# Side-chain edits in a minibinder against a phage DNA endonuclease V

The target was DNA endonuclease V from Synechococcus phage S-CAM3.

Target sequence: MQIIDNFMPQDWHRQLCENVIDNPYFPWFDNKVLLAETAVEKRHNQHFCHLLYKEREVQSQNFPFFVPLFEKLNVDMIYRSQLNLTTCTSEIREFGYHIDNPLENDYMKYCKTAVYYINTCDGYTGFKDGRKVESVANRLCIFSSDLMHTSTTTTSERSRYVININYFGGELAQR

Starting minibinder sequence: MRFRGEELTREEAYAIISELFFEFFKSGVIESFVELKEAIEENGGDLYRVELELERKYEEKRR

Computed backbone of the complex, before any changes:
């Protein structure tokens, strides 16, 4: 697992926030993903997404803006990518431990998952061993796609925004 | 990356690499993305040469 702060140029991150967070016309879609095993978890499993890439196709006219992120990440092949928005709750809630693309094919063992954190908040990406990667603006976290993880809500901000990337590619160069 | 002597945009490269991977995974010529990445590196990022190599392996497998 790699964690890199200040991953993208500050101007790119500023434009991202202007285009996504500060833009009331940025399109978000209800993503009814049923990751939870309990009724309580199901009530908190509501989140919104903006698909960038899915099923071998570009899904958004905004895709070109994100190409510099994929380039710096050394992506060779995108499997799936989307932005996620989760709303504030009174307490931090975990959506549930999962892998993004379980049990499809053996080639998925080489798939990597990157989470790019758009805004700073008290939400996190949690792992089964107890590690938590806090949401810090312009932070990147990379892990193997077979590693179970959970995302969360936030209490400190109106919403939590991340970019999720499932991809095949090389290692990051050292800073 | 190049295809038939032309530089590709990143979006074009993503599309071609995805097509090569899934086509030749389906046919059984490759079993993982690592195999495709090795072929790309061995051919200096020339995706057309990669396609020709994988097609030759497919024909040999069918014999």
């Amino acid at each position: 697992m790699q964690i890199i702060d200040n991953f993208m140029p500050q101007d790119w991150h500023r434009q991202l926030c202007e285009n996504v967070i500060d833009n009331p016309y940025f399109p978000w879609f209800d993503n009814k993903v049923l990751l939870a095993e309990t009724a309580v978890e199901k009530r908190h499993n509501q989140h919104f997404c903006h698909l960038l890439y899915k099923e071998r196709e570009v899904q958004s006219q905004n895709f070109p803006f994100f190409v510099p992120l994929f380039e710096k990440l050394n992506v060779d092949m995108i499997y799936r990518s989307q932005l996620n928005l989760t709303t504030c709750t009174s307490e931090i809630r975990e959506f549930g431990y999962h892998i993004d693309n379980p049990l499809e094919n053996d080639y998925m063992k080489y798939c990597k998952t990157a989470v790019y954190y758009i805004n700073t908040c008290d939400g996190y990406t949690g792992f089964k061993d107890g590690r938590k990667v806090e949401s810090v603006a312009n932070r990147l976290c990379i892990f193997s796609s077979d590693l179970m993880h959970t995302s969360t809500t936030t209490t400190s901000e109106r919403s939590r925004y991340v970019i999720n990337i499932n991809y095949f590619g090389g290692e990051l160069a050292q800073r | 990356m190049r295809f038939r002597g032309e530089e590709l945009t990143r979006e074009e490269a993503y599309a071609i690499i995805s097509e090569l991977f899934f086509e030749f995974f389906k046919s059984g010529v490759i079993e993982s993305f690592v195999e495709l990445k090795e072929a790309i590196e061995e051919n200096g990022g020339d995706l057309y040469r990669v396609e020709l190599e994988l097609e030759r392996k497919y024909e040999e497998k069918r014999r």

All structures and effects on binding described here were computed, not measured.

## 1. Mutant F33A

The starting design served as the first parent sequence. F33A removed a ring from binder helix 2 that lay against target D76, M77 and F168. Predicted affinity was far lower, and the edit was discarded. No reliable complex could be modelled, perhaps because a lone methyl group covered too little of this largely nonpolar patch.

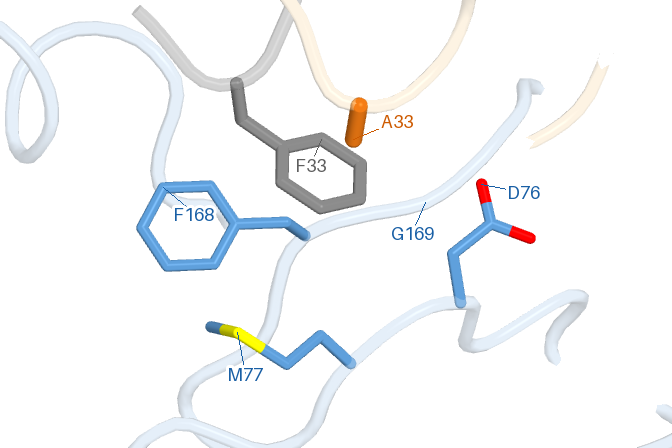
F33A beside target D76, M77, F168 and G169, with the old side chain in gray, the new one in orange and target residues in blue. Dashes in these pictures mark polar contacts in a single prediction; the discussion ignores those that don't recur across predictions.

## 2. Mutant E11D/S18P

Both edits fell in binder helix 1, where E11 touched target F63 and S18 touched target M77. The pair produced a large predicted loss and was dropped. The model could not place the mutant with confidence. Proline lacks the amide hydrogen that helical hydrogen bonding requires, making S18P the likelier cause, although the shorter acid at position 11 may have contributed.

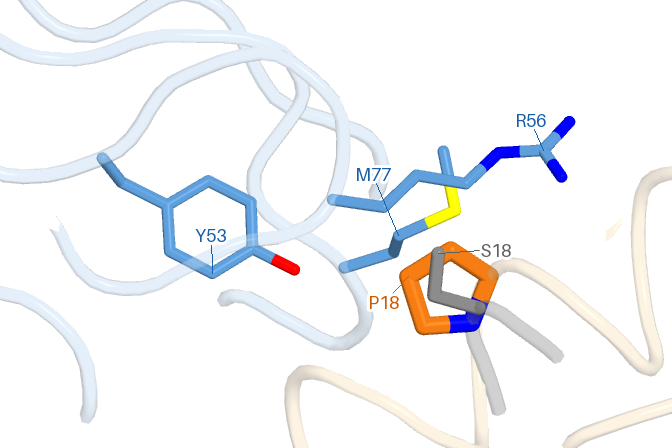
S18P with target Y53, R56 and M77.

## 3. Mutant R10K/F25V

R10K/F25V altered two widely spaced residues of binder helix 1: R10, which rested on target V67 and E71, and F25, which met target Y107. Predicted affinity was essentially unchanged, and the parent sequence was retained. Both new side chains kept the same partners, which may explain the tolerance. Binder I17 also reached target M77, and binder S18 reached target R56, with no net benefit.

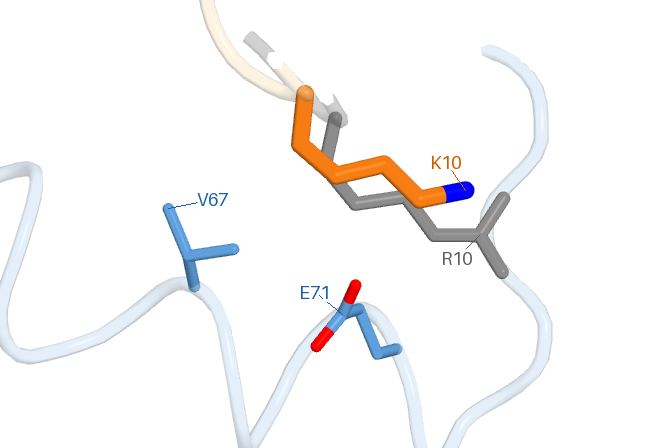
R10K next to target V67 and E71.

## 4. Mutant A15V

A15V enlarged a residue of binder helix 1 that had no consistent contact with the target. The result was a predicted gain, and the mutant became the parent sequence.

V15 only grazed target Y53, R56 and V58, but its surroundings changed. Binder Y14 gained a backbone hydrogen bond to target Y53 and a contact with target F63, and binder I17 met target M77. Binder F22 and V34 lost touch with target M77 and Y110, respectively. Valine may have helped mainly by adjusting how the helix sat.

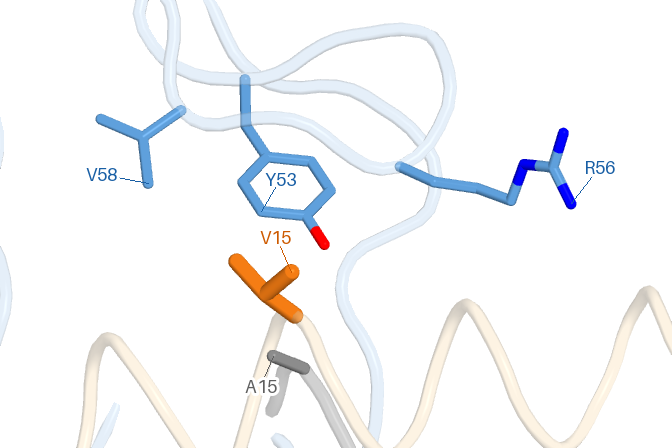
A15V near target Y53, R56 and V58.

## 5. Mutant E19R/F21L

In binder helix 1, E19R reversed the charge of a residue that brushed target R56, while F21L replaced a ring lying against target M77 and Y107. Predicted affinity fell sharply, and neither edit was kept. No dependable binding pose emerged. Loss of aromatic packing was a plausible cause, but this mutant alone could not separate it from the charge reversal.

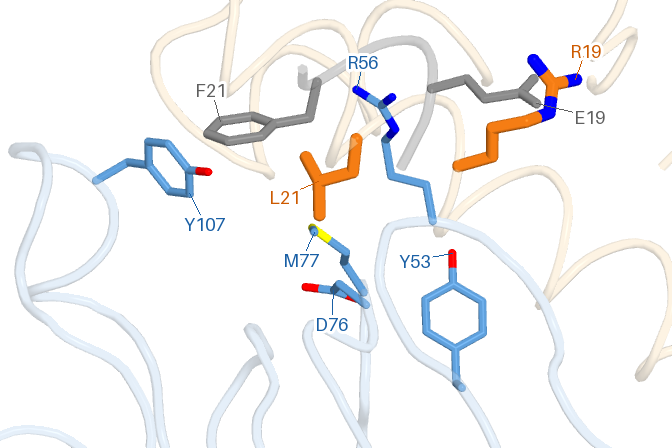
F21L and E19R with target Y53, R56, D76, M77 and Y107.

## 6. Mutant F22V

F22V shortened a side chain of binder helix 1 that spanned target R56, Y79 and Y107. A predicted loss followed, so the parent sequence stood. V22 retained only target R56, and binder F25 lost its contact with target N105. Valine was probably too short to reach the two target tyrosines.

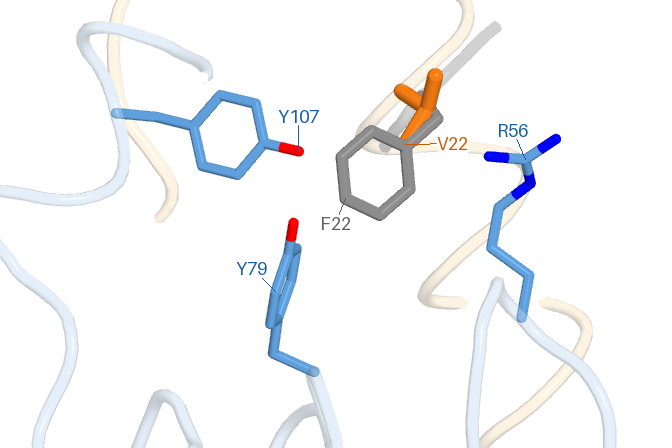
F22V alongside target R56, Y79 and Y107.

## 7. Mutant V15T/F25L

V15T/F25L changed two residues of binder helix 1: V15, in slight contact with target Y53, R56 and V58, and F25, which leaned on target N105 and Y107. Predicted affinity was lower, and the pair was set aside. T15 kept the same marginal contacts, L25 held only target Y107, and binder F22 regained target M77. The added polarity at position 15, the altered shape at position 25, or both could have been responsible.

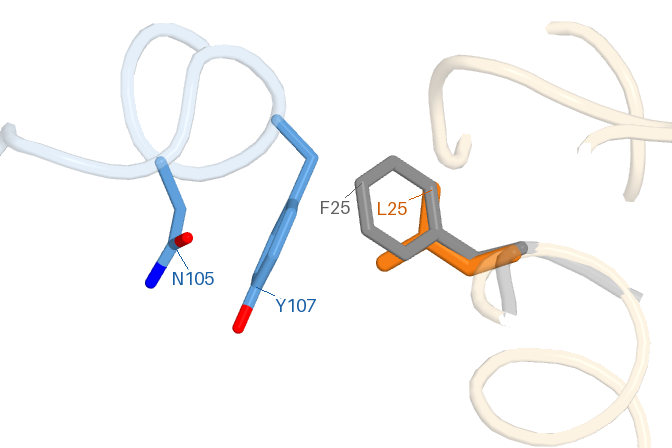
F25L with target N105 and Y107.

## 8. Mutant F33M/K37V

These edits lay in binder helix 2, where F33 covered target D76, M77 and F168, and K37 packed against target D76 and formed a salt bridge with it. The predicted loss was large, and the mutant was discarded. It had no convincing modelled pose. Valine could not pair with the aspartate, and methionine replaced a rigid ring with a flexible chain; either change may have loosened this side of the interface.

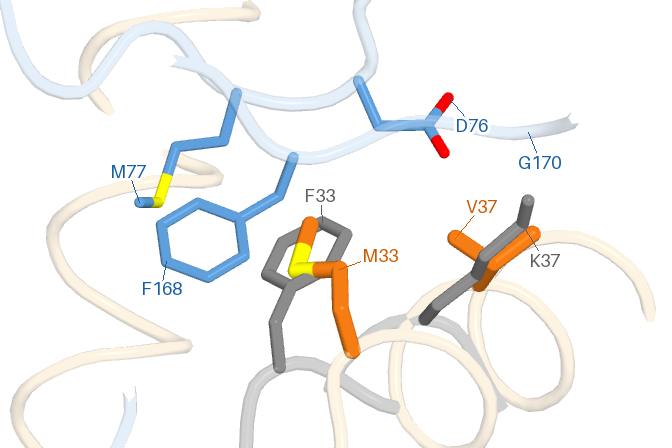
F33M and K37V with target D76, M77, F168 and G170.

## 9. Mutant Y14H

Y14H replaced a residue of binder helix 1 that nestled among target F63, F70, V75, D76 and I78 and made a backbone hydrogen bond to target Y53. Predicted affinity dropped steeply, so tyrosine stayed. The complex could no longer be modelled with confidence. Histidine, though aromatic, is smaller and more polar, and presumably suited this hydrophobic site poorly.

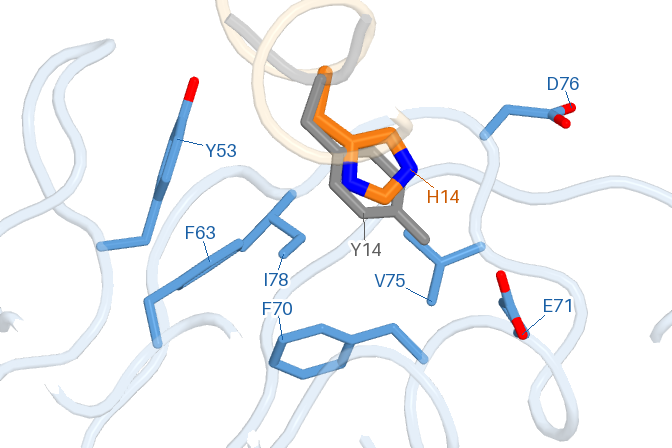
Y14H among target Y53, F63, F70, E71, V75, D76 and I78.

## 10. Mutant R10K/E11L

R10K/E11L edited neighbours in binder helix 1. In the parent sequence, R10 touched target V67 and E71, with a salt bridge to the latter and a hydrogen bond to the backbone of target V75; E11 touched target F63. The mutant showed a predicted loss and was not adopted.

K10 kept the packing but neither polar interaction, while L11 contacted target V58 as well as F63. The cost may have come from those lost interactions or from removing the glutamate's charge.

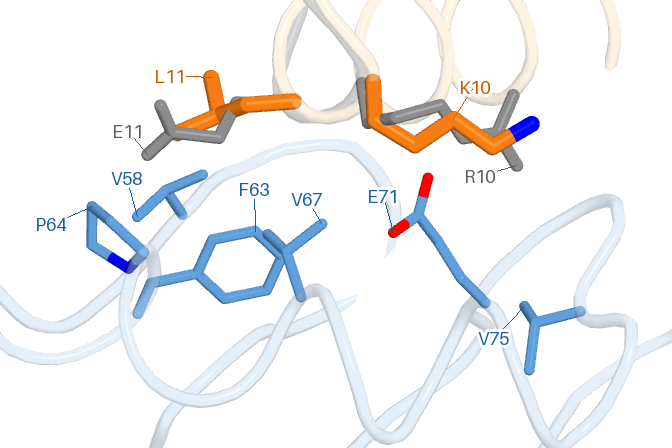
R10K and E11L with target V58, F63, P64, V67, E71 and V75.

## 11. Mutant E11Y

E11Y placed an aromatic ring in binder helix 1 where glutamate had met target F63. Predicted affinity was lower, and glutamate was retained. Like leucine before it, tyrosine touched both target V58 and F63, so the contacts did not explain the loss. The position may favor a charged, well-solvated side chain over extra nonpolar surface.

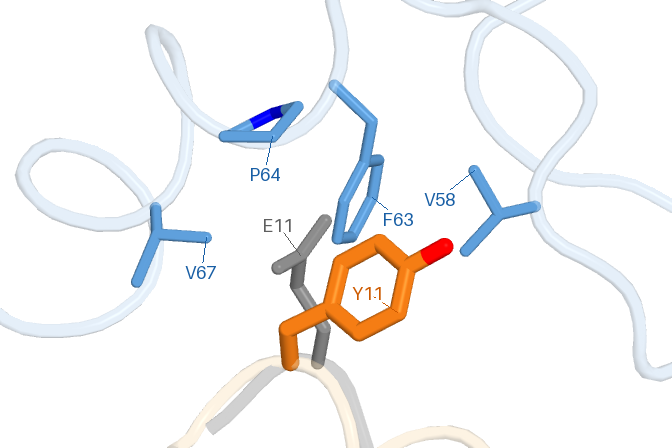
E11Y near target V58, F63, P64 and V67.

## 12. Mutant Y14M

Y14M exchanged the binder tyrosine that contacted target F63, F70, V75, D76 and I78 and had a backbone hydrogen bond to target Y53. This brought a large predicted loss, leaving the parent sequence in place. No trustworthy pose was obtained. Together with Y14H, the result suggested that neither hydrophobicity nor a ring alone sufficed, and that tyrosine's size and shape mattered.

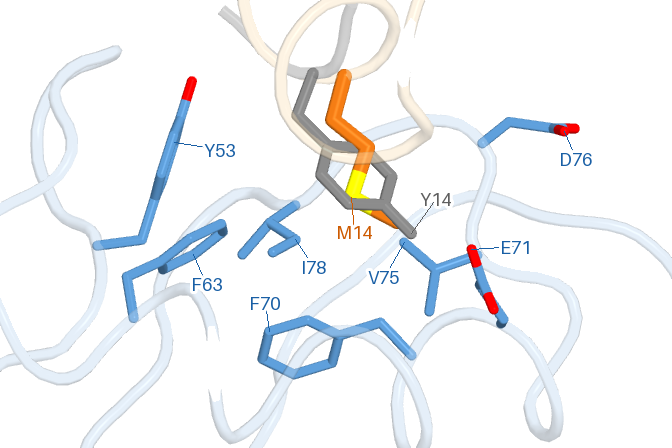
Y14M among target Y53, F63, F70, E71, V75, D76 and I78.

## 13. Mutant E19R/S32N

E19R/S32N changed two peripheral binder residues: E19 in helix 1 skimmed target R56, and S32, in the loop before helix 2, lightly touched target Y107 and Y110. Predicted affinity was higher, and both edits entered the parent sequence.

R19 had no persistent target contact, whereas N32 settled against both tyrosines and binder V34 recovered target Y110. The longer reach of the asparagine amide offered a plausible explanation, although neither edit was tested alone. The presence of E19R in a predicted gain also pointed to F21L as the likelier problem in mutant 5.

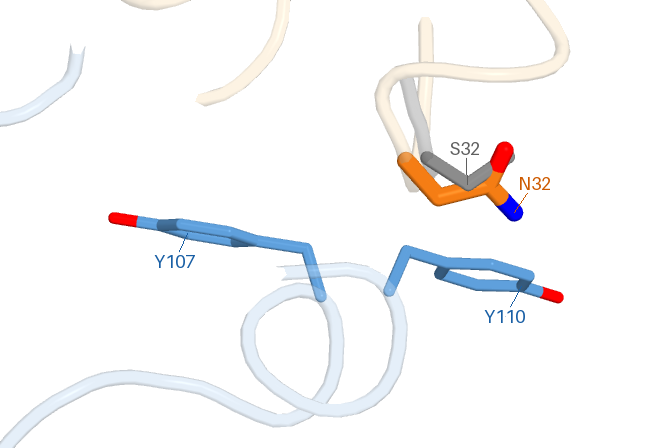
S32N beside target Y107 and Y110.

## 14. Mutant K57R

K57R swapped one basic residue for another in binder helix 3, at a position without stable target contact. It made no appreciable difference to predicted affinity and was not carried forward. Arginine likewise engaged nothing on the target, probably because it lay too far from the interface.

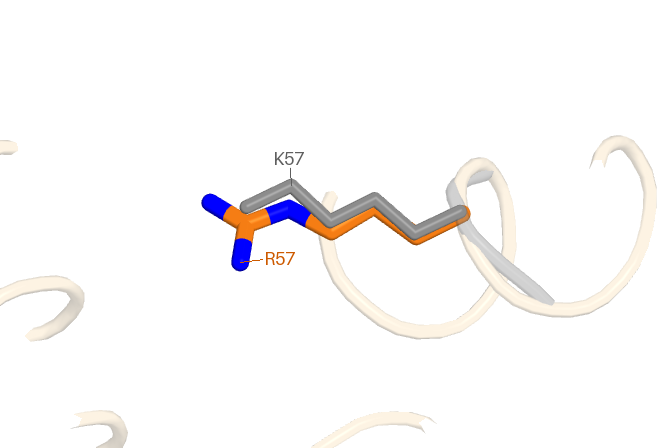
K57R, with no target residue near enough to be drawn.

## 15. Mutant V34P

V34P replaced a valine near the start of binder helix 2 that rested on target Y110. Predicted affinity was much lower, and the edit was rejected. The binder's position on the target became uncertain. Proline may have distorted the local backbone, disturbing both this contact and those of neighbouring binder N32 and F33.

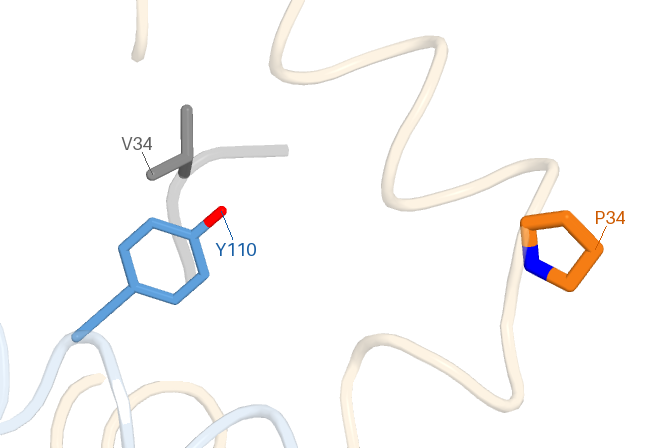
V34P near target Y110, with the mutant laid onto the pose of the parent sequence.

## 16. Mutant R10K

R10K was now made alone, replacing the arginine of binder helix 1 that touched target V67 and E71 and hydrogen-bonded to the backbone of target V75. Predicted affinity held steady, and the parent sequence was kept. Lysine preserved the packing without the hydrogen bond, and binder R19 gained a salt bridge to target E57. Either long basic residue seemed adequate, which made E11L the more probable source of the loss in mutant 10.

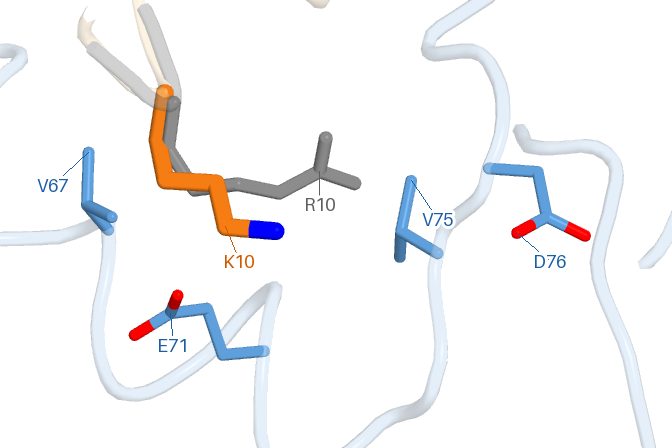
R10K with target V67, E71, V75 and D76.

## 17. Mutant S18G

S18G removed a side chain of binder helix 1 that hydrogen-bonded to target Y53 and lay against target R56. There was neither a clear predicted gain nor a loss, and serine remained. Glycine made only glancing contact with target R56 and M77. The serine side chain thus appeared dispensable, consistent with proline having acted through the backbone in mutant 2.

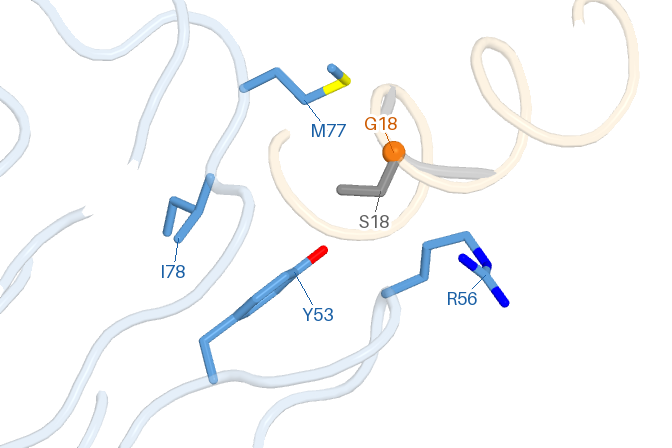
S18G near target Y53, R56, M77 and I78.

## 18. Mutant F25V/F33P

F25V/F33P removed two binder aromatic rings: F25 in helix 1 touched target N105 and Y107, and F33 in helix 2 touched target D76, M77 and F168. Predicted affinity was about the same, and the edits were not retained.

V25 kept target Y107, while P33 contacted target Y110 and F168. Binder R10 gained a salt bridge to target E71, and binder Y14 lost contact with target D76. Proline is often accommodated at the very start of a helix, and its compact ring may have supplied packing or rigidity that alanine and methionine lacked. Those earlier mutants, however, came from parent sequences without N32.

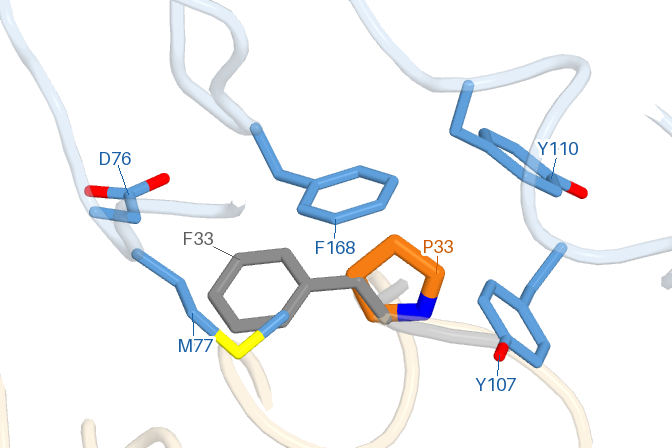
F33P with target D76, M77, Y107, Y110 and F168.

## 19. Mutant F21Y

F21Y added a hydroxyl to the ring in binder helix 1 that contacted target M77 and Y107. The predicted effect was neutral, so phenylalanine stayed.

Y21 packed against target M77, D106 and F168 and hydrogen-bonded to D106. Binder S18 gained packing with target Y53 and a hydrogen bond to the backbone of target E55, a residue that binder F22 also reached. However, binder positions 21, 22 and 25 all lost target Y107, and F25 lost target N105. The new and lost interactions apparently cancelled.

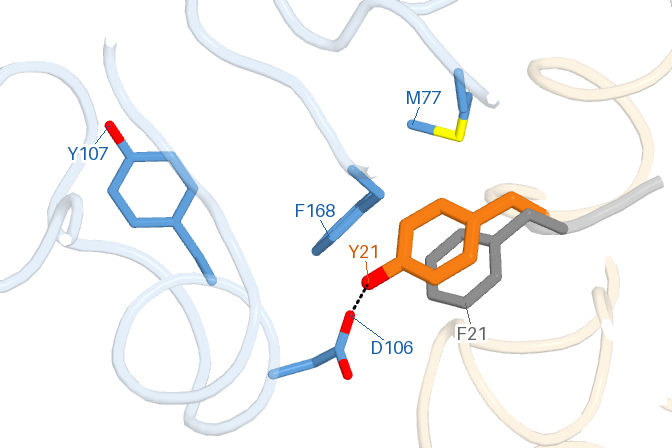
F21Y beside target M77, D106, Y107 and F168.

## The final design and the target's preferences

The best design was A15V/E19R/S32N, with higher predicted affinity than the starting minibinder.

Final sequence: MRFRGEELTREEAYVIISRLFFEFFKSGVIENFVELKEAIEENGGDLYRVELELERKYEEKRR

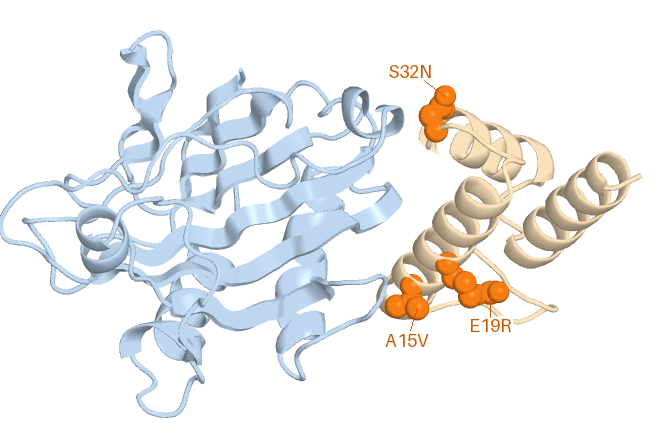
The whole final complex, with the target in pale blue, the binder in pale orange and side chains that differ from the start as orange spheres.

The predictions favored an aromatic face on binder helix 1. Position 14 called for tyrosine, set among target F63, F70, V75 and I78. Position 22 did better with phenylalanine, which reached target Y79 and Y107, than with valine. Position 21 accepted phenylalanine or tyrosine against target M77. On binder helix 2, the favored arrangement placed F33 on target M77 and F168, V34 on target Y110, and K37 in a salt bridge with target D76, although the lysine was never edited alone. Position 33 also tolerated proline in one paired edit.

The predicted gains came from the margins of this core: valine at binder position 15, and asparagine at 32 together with arginine at 19. Binder position 10 accepted either arginine or lysine, position 18 serine or glycine, and position 25 valine in two paired edits.

The predictions argued against histidine or methionine at binder position 14, alanine at 33, proline at 34 and tyrosine at 11. Less certainly, because each came with another edit, they disfavored proline at 18 and leucine at 11 or 21, while V15T/F25L and F33M/K37V could be faulted only as pairs. Added contacts alone did not ensure a predicted gain, and the most favored design left the aromatic core intact while adjusting the residues around it.